Designing a minibinder against Peroxiredoxin-2B

The target is Peroxiredoxin-2B: MAPIAVGDVVPDGTISFFDENDQLQTASVHSLAAGKKVILFGVPGAFTPTCSMKHVPGFIEKAEELKSKGVDEIICFSVNDPFVMKAWGKTYPENKHVKFVADGSGEYTHLLGLELDLKDKGLGVRSRRFALLLDDLKVTVANVESGGEFTVSSADDILKAL

The starting minibinder is: SPDLTLTPEEKRFFSDALDRAFRMAETVDYSDEELEELEDELRRIKAETERPRVKQVAMYLLLILSLAREARQGPVDPEELRELRAILEKKINQ

This is the structural model for those sequences.
């Protein structure tokens, strides 16, 4: 699959998460993001150092500023199951705005063209690190890393485009 | 918020743990017993506390110890370790 790029409409696909009532949900990406300005940012894995200590905290810290500039939803995405994503999200007591969603099968990551093969590290096929800004499903910013590095996909990098 | 700060005693403990964890990751000069002792202390604190920042800092230090284990297979980038150290020092001292 070619990597998702500016100007594309994101593919539809299914992701899962625990809602505010602690109920397991599966949802269409189109249903979650249609008609909205959405940040979808992805990490190679929950509970890993860069994801846990840099990428997610950056979006949590800037979340109110991002929302003040018109962002409706800020979504952290990873190839993990929804139980892992729930447990990981709970490690951020300061978080008010970042939602944690799971692509447990890796199918949506495949549709985005952002697969990262980490089998030699015991992690399986994961996603490259990325941050997308969507306007009614259309990609307006696509800050995609070549792998797991953290150079272009921060909350501050999204703020530059707003 | 009081939930997002550490007591002076907690700051002293976590500053010592930070120095120990990063020394292990940077130098890879540690015994299994030294690493396991620190891991066990941090796991116990994380499990026993109700204070969210204490849980968070303990978890971050456990992640650094996982890097120390990985470093036996090949060194972790020193620049990455310096960045992670700075982030954790800030969390401890906020």

Every structure described here, and every gain or loss in binding, is a computational estimate rather than a measurement.

1. Problem: What happens when the binder takes R to G at position 53 and M to P at position 59, both in helix 3? Solution: Predicted affinity falls sharply, and the starting design remains the parent sequence. R53 has no steady target contact, while M59 rests against target F47 and T91. The mutant cannot be placed reliably on the target. Glycine and proline both tend to destabilize helices, so either replacement may disturb this one.

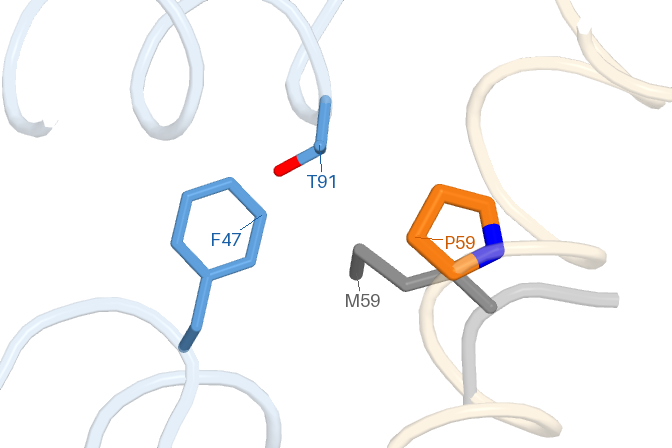
M to P at position 59 beside target F47 and T91, with the old side chain gray, the new one orange and target residues blue. Throughout, dashed lines are the polar contacts of just the one model drawn; the text goes by what most predictions agree on, which may be fewer bonds.

2. Problem: In helix 4, how does the binder fare with I to Y at position 87 and K to R at position 91? Solution: Computed binding goes down, and neither replacement is kept. I87 lies against target K54, whereas Y87 meets target M53 and P57. R91 keeps its positive charge but only grazes target E94, with which K91 forms a salt bridge. Binder E80 also loses its bridge to target K54. The lost charge pairs may outweigh the new packing, which includes binder L88 against target M53.

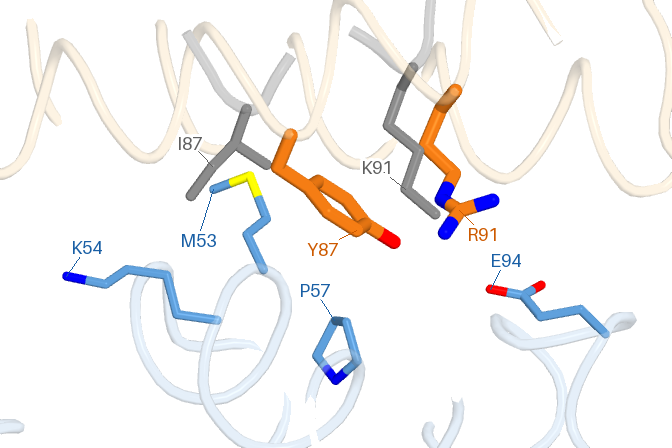
I to Y at position 87 and K to R at position 91, with target M53, K54, P57 and E94.

3. Problem: What follows from M to V at position 59 and Y to F at position 60, in helix 3? Solution: Predicted affinity rises sharply, and this mutant becomes the parent sequence. V59 keeps contact with target F47 but lets go of T91. Lacking a hydroxyl, F60 gives up the hydrogen bond to the backbone of target S52 and nestles against S52, M53 and Y92. Binder L88 also reaches target M53. This patch may prefer a nonpolar ring to a hydroxyl that must shed water, though either replacement could be responsible.

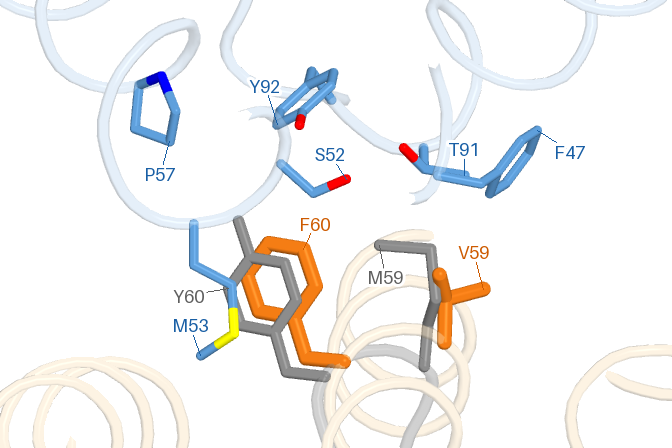
Y to F at position 60 and M to V at position 59, with target F47, S52, M53, P57, T91 and Y92.

4. Problem: What comes of L to R at position 4, in a loop, and P to F at position 52, in helix 3? Solution: The mutant is predicted to bind far worse and is set aside. In the parent sequence, L4 touches target P93 and E94, and P52 also leans on P93. No dependable arrangement emerges for the mutant. A charged side chain or a bulky ring may fit poorly around the target's small, nonpolar proline.

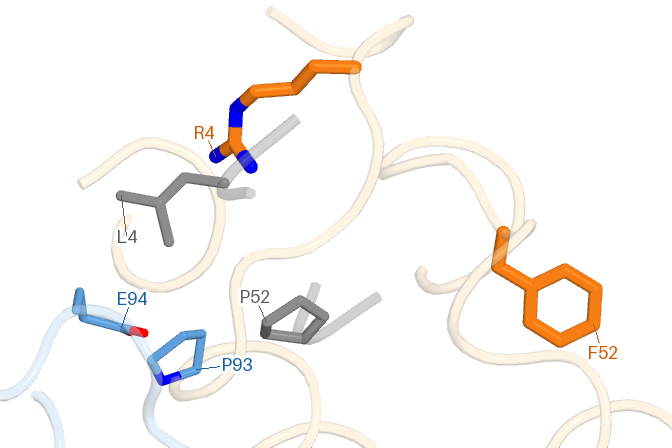
L to R at position 4 and P to F at position 52, overlaid on the parent's pose beside target P93 and E94.

5. Problem: How does helix 3 respond to Q to L at position 56 and F to M at position 60? Solution: Computed binding drops steeply, so the parent sequence stands. Q56 hydrogen bonds to target E94 and the backbone of T91, while F60 sits against target S52, M53 and Y92. The mutant's placement is uncertain, but leucine's side chain cannot form those bonds and methionine lacks a flat ring, so both losses may matter.

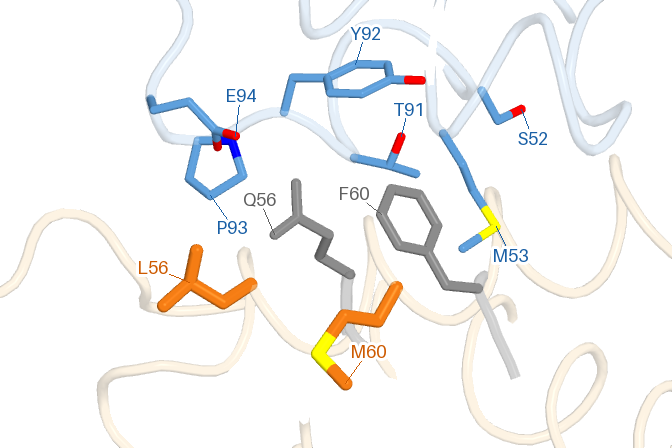
Q to L at position 56 and F to M at position 60, overlaid on the parent's pose with target S52, M53 and T91 through E94.

6. Problem: What about I to M at position 64, in helix 3, with E to K at position 83, in helix 4? Solution: Predicted affinity falls a long way, and the pair is dropped. I64 contacts target M53, and E83 forms a salt bridge with target K54. The mutant yields no trustworthy complex. Facing one lysine with another plausibly turns attraction into repulsion, although the replacement at position 64 may contribute.

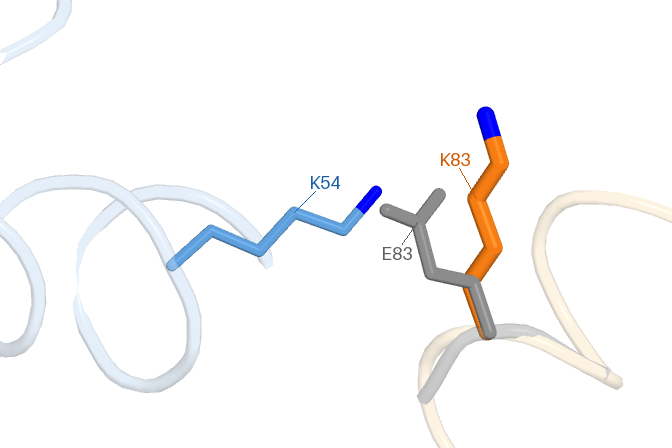
E to K at position 83, overlaid on the parent's pose next to target K54.

7. Problem: Where do F to M at position 60 and L to A at position 63, both in helix 3, leave the binder? Solution: It is predicted to bind much worse, and the parent sequence is retained. M60 holds on to target M53 but loses S52 and Y92. L63 spans target F47, T48 and P49, whereas A63 reaches only P49. Binder Q56 gains packing against target T91, and binder E70 a salt bridge to target K121, but these apparently cannot offset a thinner hydrophobic center.

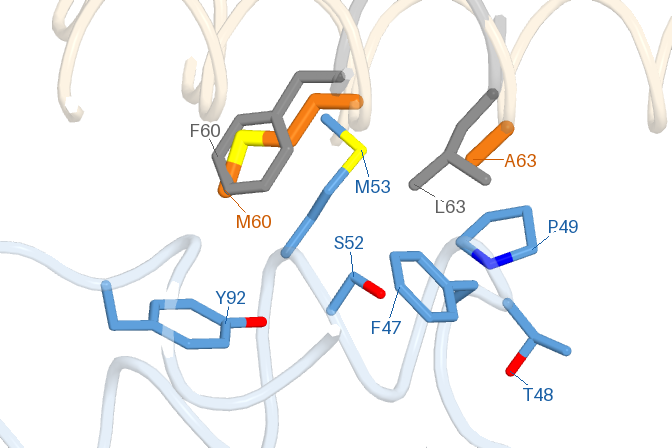
L to A at position 63 and F to M at position 60, with target F47, T48, P49, S52, M53 and Y92.

8. Problem: What is the effect of F to I at position 60 together with L to F at position 88, in helix 4? Solution: Computed binding goes far down, and both replacements are discarded. Binder F60 and L88 both touch target M53 in the parent sequence, while the mutant has no reliable binding geometry. Isoleucine may cover the surface less well than a ring, and F88 may crowd its neighbors.

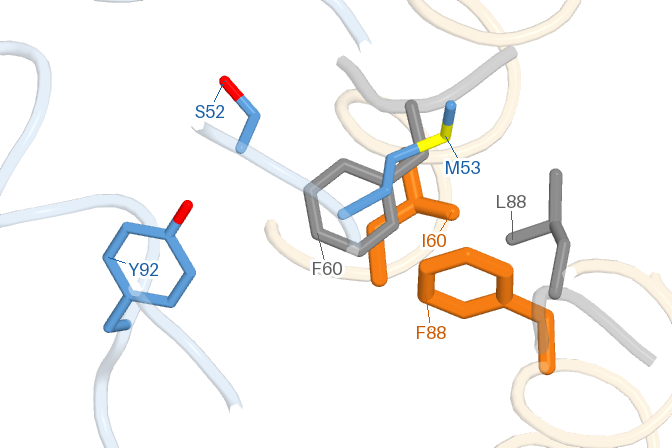
F to I at position 60 and L to F at position 88, with target S52, M53 and Y92.

9. Problem: How does the binder do with L to F at position 4 and V to Y at position 59? Solution: Predicted affinity falls heavily, leaving the parent sequence in place. Like leucine, F4 touches target P93 and E94. Y59 keeps target F47, adds T91 and hydrogen bonds to S52, while binder L63 trades target F47 for M53. The contacts look richer and do not readily explain the loss.

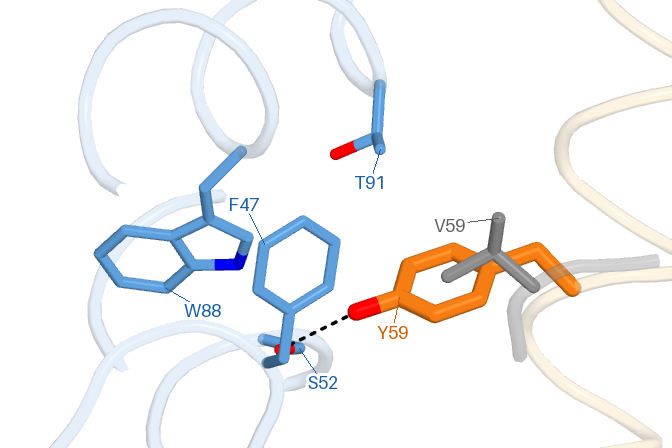
V to Y at position 59, with target F47, S52, W88 and T91.

10. Problem: What results from Q to R at position 56, in helix 3, and E to Q at position 80, in helix 4? Solution: The mutant is predicted to bind far worse and is not kept. Q56 hydrogen bonds to target T91 and E94, while E80 hydrogen bonds to target T50 and pairs with K54. The new contacts are too uncertain to read. Arginine may be too long to reproduce glutamine's bonds, and Q80 lacks the charge for a salt bridge.

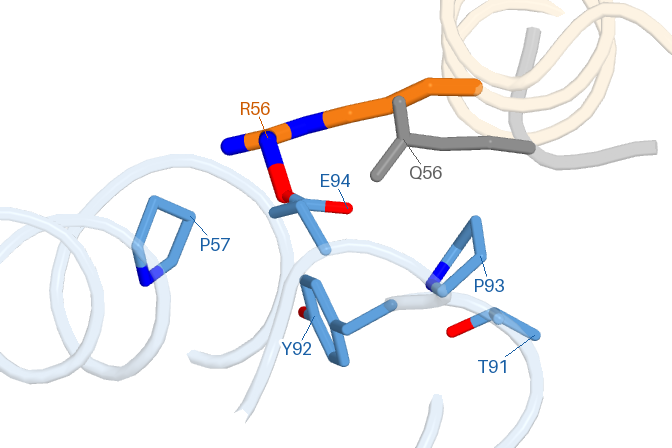
Q to R at position 56, with target P57, T91, Y92, P93 and E94.

11. Problem: What if P to F at position 52 comes with L to V at position 84, in helix 4? Solution: Computed binding goes down greatly, and the parent sequence stays. P52 rests on target P93, and L84 on target M53 and K54. The mutant finds no convincing fit. Both mutants carrying F52 fare badly, which casts suspicion on that ring, but the shorter V84 could also cost packing.

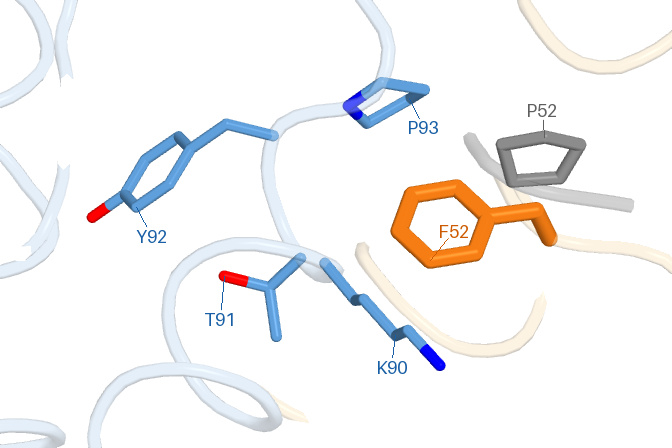
P to F at position 52, with target K90, T91, Y92 and P93.

12. Problem: What do K to H at position 55, in helix 3, and L to F at position 84 bring? Solution: Predicted affinity rises, making this mutant the parent sequence. K55 has no steady partner, and H55 only brushes target K90 and T91. F84 retains leucine's contacts with target M53 and K54 and extends to P49 and T50. Elsewhere, binder R53 forms a salt bridge with target E94, F60 reaches target T91 and I87 meets target M53, although E80 loses its bridge to target K54. Broader coverage by the ring is a likely cause, but its effect is not separated from that of H55.

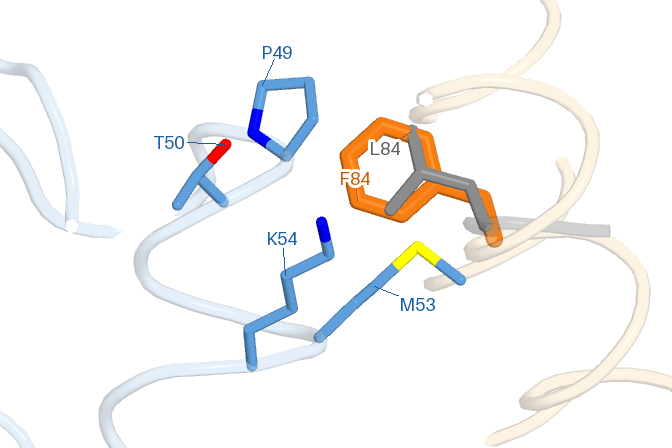
L to F at position 84, with target P49, T50, M53 and K54.

13. Problem: How do F to Y at position 60 and L to W at position 88 play out? Solution: Computed binding falls steeply, and neither is carried forward. F60 lies among target S52, M53, T91 and Y92, with L88 also against M53. The mutant cannot be positioned with confidence. Since the starting design accommodates Y60, the bulky tryptophan is suspect, though the restored hydroxyl may carry its own cost.

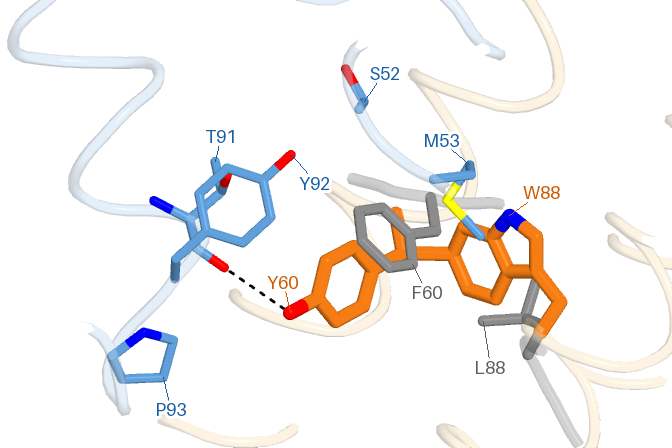
F to Y at position 60 and L to W at position 88, with target S52, M53, T91, Y92 and P93.

14. Problem: What happens with H to F at position 55 and F to L at position 84? Solution: This mutant is predicted to bind worse, so the parent sequence holds. F55 settles against target K90 and T91, which histidine only skims, and binder E80 regains its salt bridge to target K54. L84, however, keeps target M53 and K54 while losing P49 and T50. This suggests that a phenyl ring is worth more at position 84 than at 55.

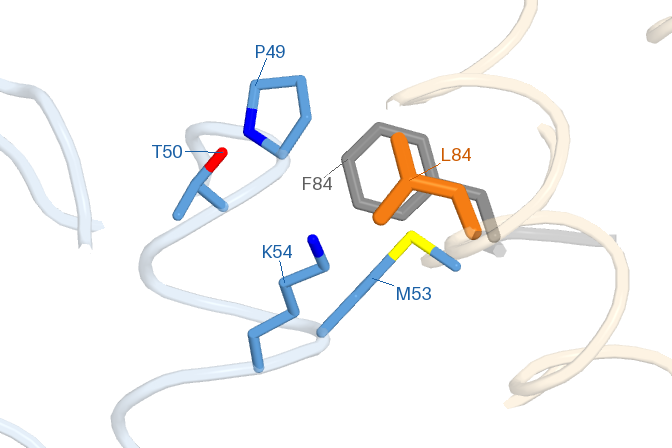
F to L at position 84, with target P49, T50, M53 and K54.

15. Problem: How does the binder take L to K at position 4 and V to A at position 59? Solution: Predicted affinity falls markedly, and the mutant is passed over. K4 loses leucine's contact with target P93. V59 touches target F47 and T91, whereas A59 scarcely reaches T91. Binder F60 also parts from target T91 and Y92, and the bridge from binder R53 to target E94 disappears. Together, the replacements seem to loosen the hold on this side of the target.

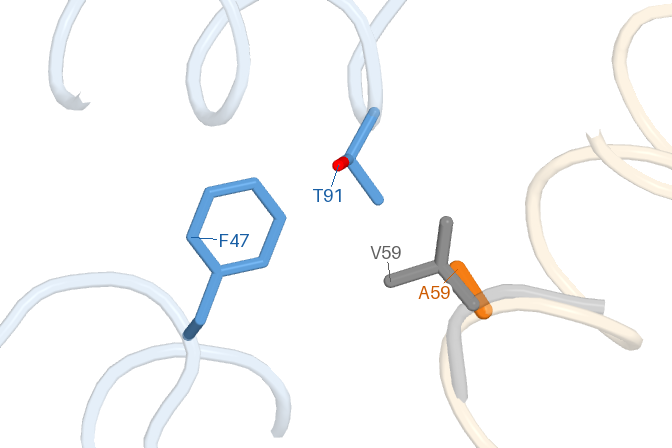
V to A at position 59, with target F47 and T91.

16. Problem: What is the result of H to L at position 55 and F to V at position 84? Solution: Computed binding goes down sharply, and the parent sequence is unchanged. L55 makes only glancing contact with target K90. V84 keeps target M53 but loses P49, T50 and K54. Packing also lapses between binder F60, E83 and I87 and target T91, K54 and M53, respectively. Valine is probably too short to cover the surface that phenylalanine spans.

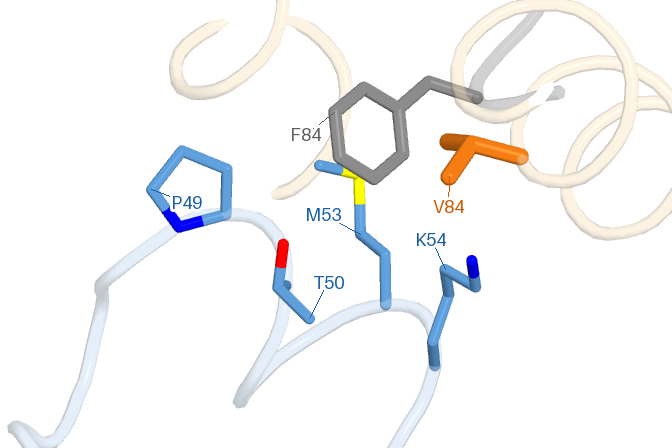
F to V at position 84, with target P49, T50, M53 and K54.

The best design overall is mutant 12, which has a confidently modelled interface and is predicted to bind far better than the start. It carries K to H at position 55, M to V at position 59, Y to F at position 60 and L to F at position 84.

Its sequence is: SPDLTLTPEEKRFFSDALDRAFRMAETVDYSDEELEELEDELRRIKAETERPRVHQVAVFLLLILSLAREARQGPVDPEELREFRAILEKKINQ

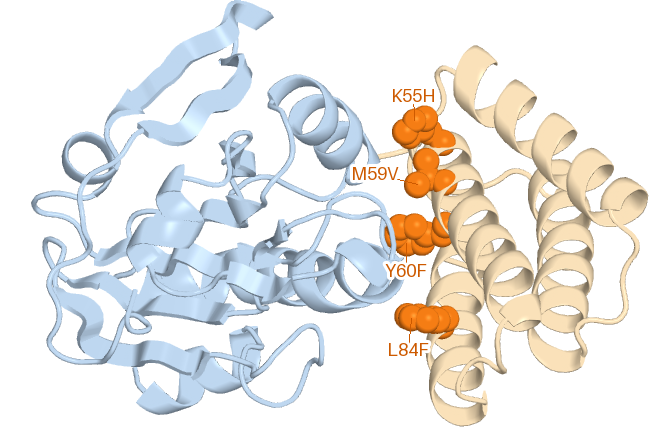
The whole final complex, with the target pale blue, the binder pale orange and side chains that differ from the start as orange spheres.

What, then, does this target want? The predictions favor a nonpolar face on binder helices 3 and 4 that covers target F47, P49 and M53. They favor phenylalanine at binder positions 60 and 84, a compact valine at 59, and aliphatic support from L63, I64, L67, I87 and L88, with L4 and P52 against target P93. Around that face, they favor matched polar partners: binder Q56 for the target's T91 backbone and E94, binder R53 and K91 for target E94, binder E80 for target T50, and binder E83 for target K54.

Because the replacements come in pairs, individual blame is an inference. With that caution, the predictions favor avoiding new helix breakers within helix 3, positive charge at binder positions 4, 56 and 83, aromatic bulk at 52, 59 and 88, loss of the ring at 60, and side chains as small as alanine at 59 and 63 or valine at 84.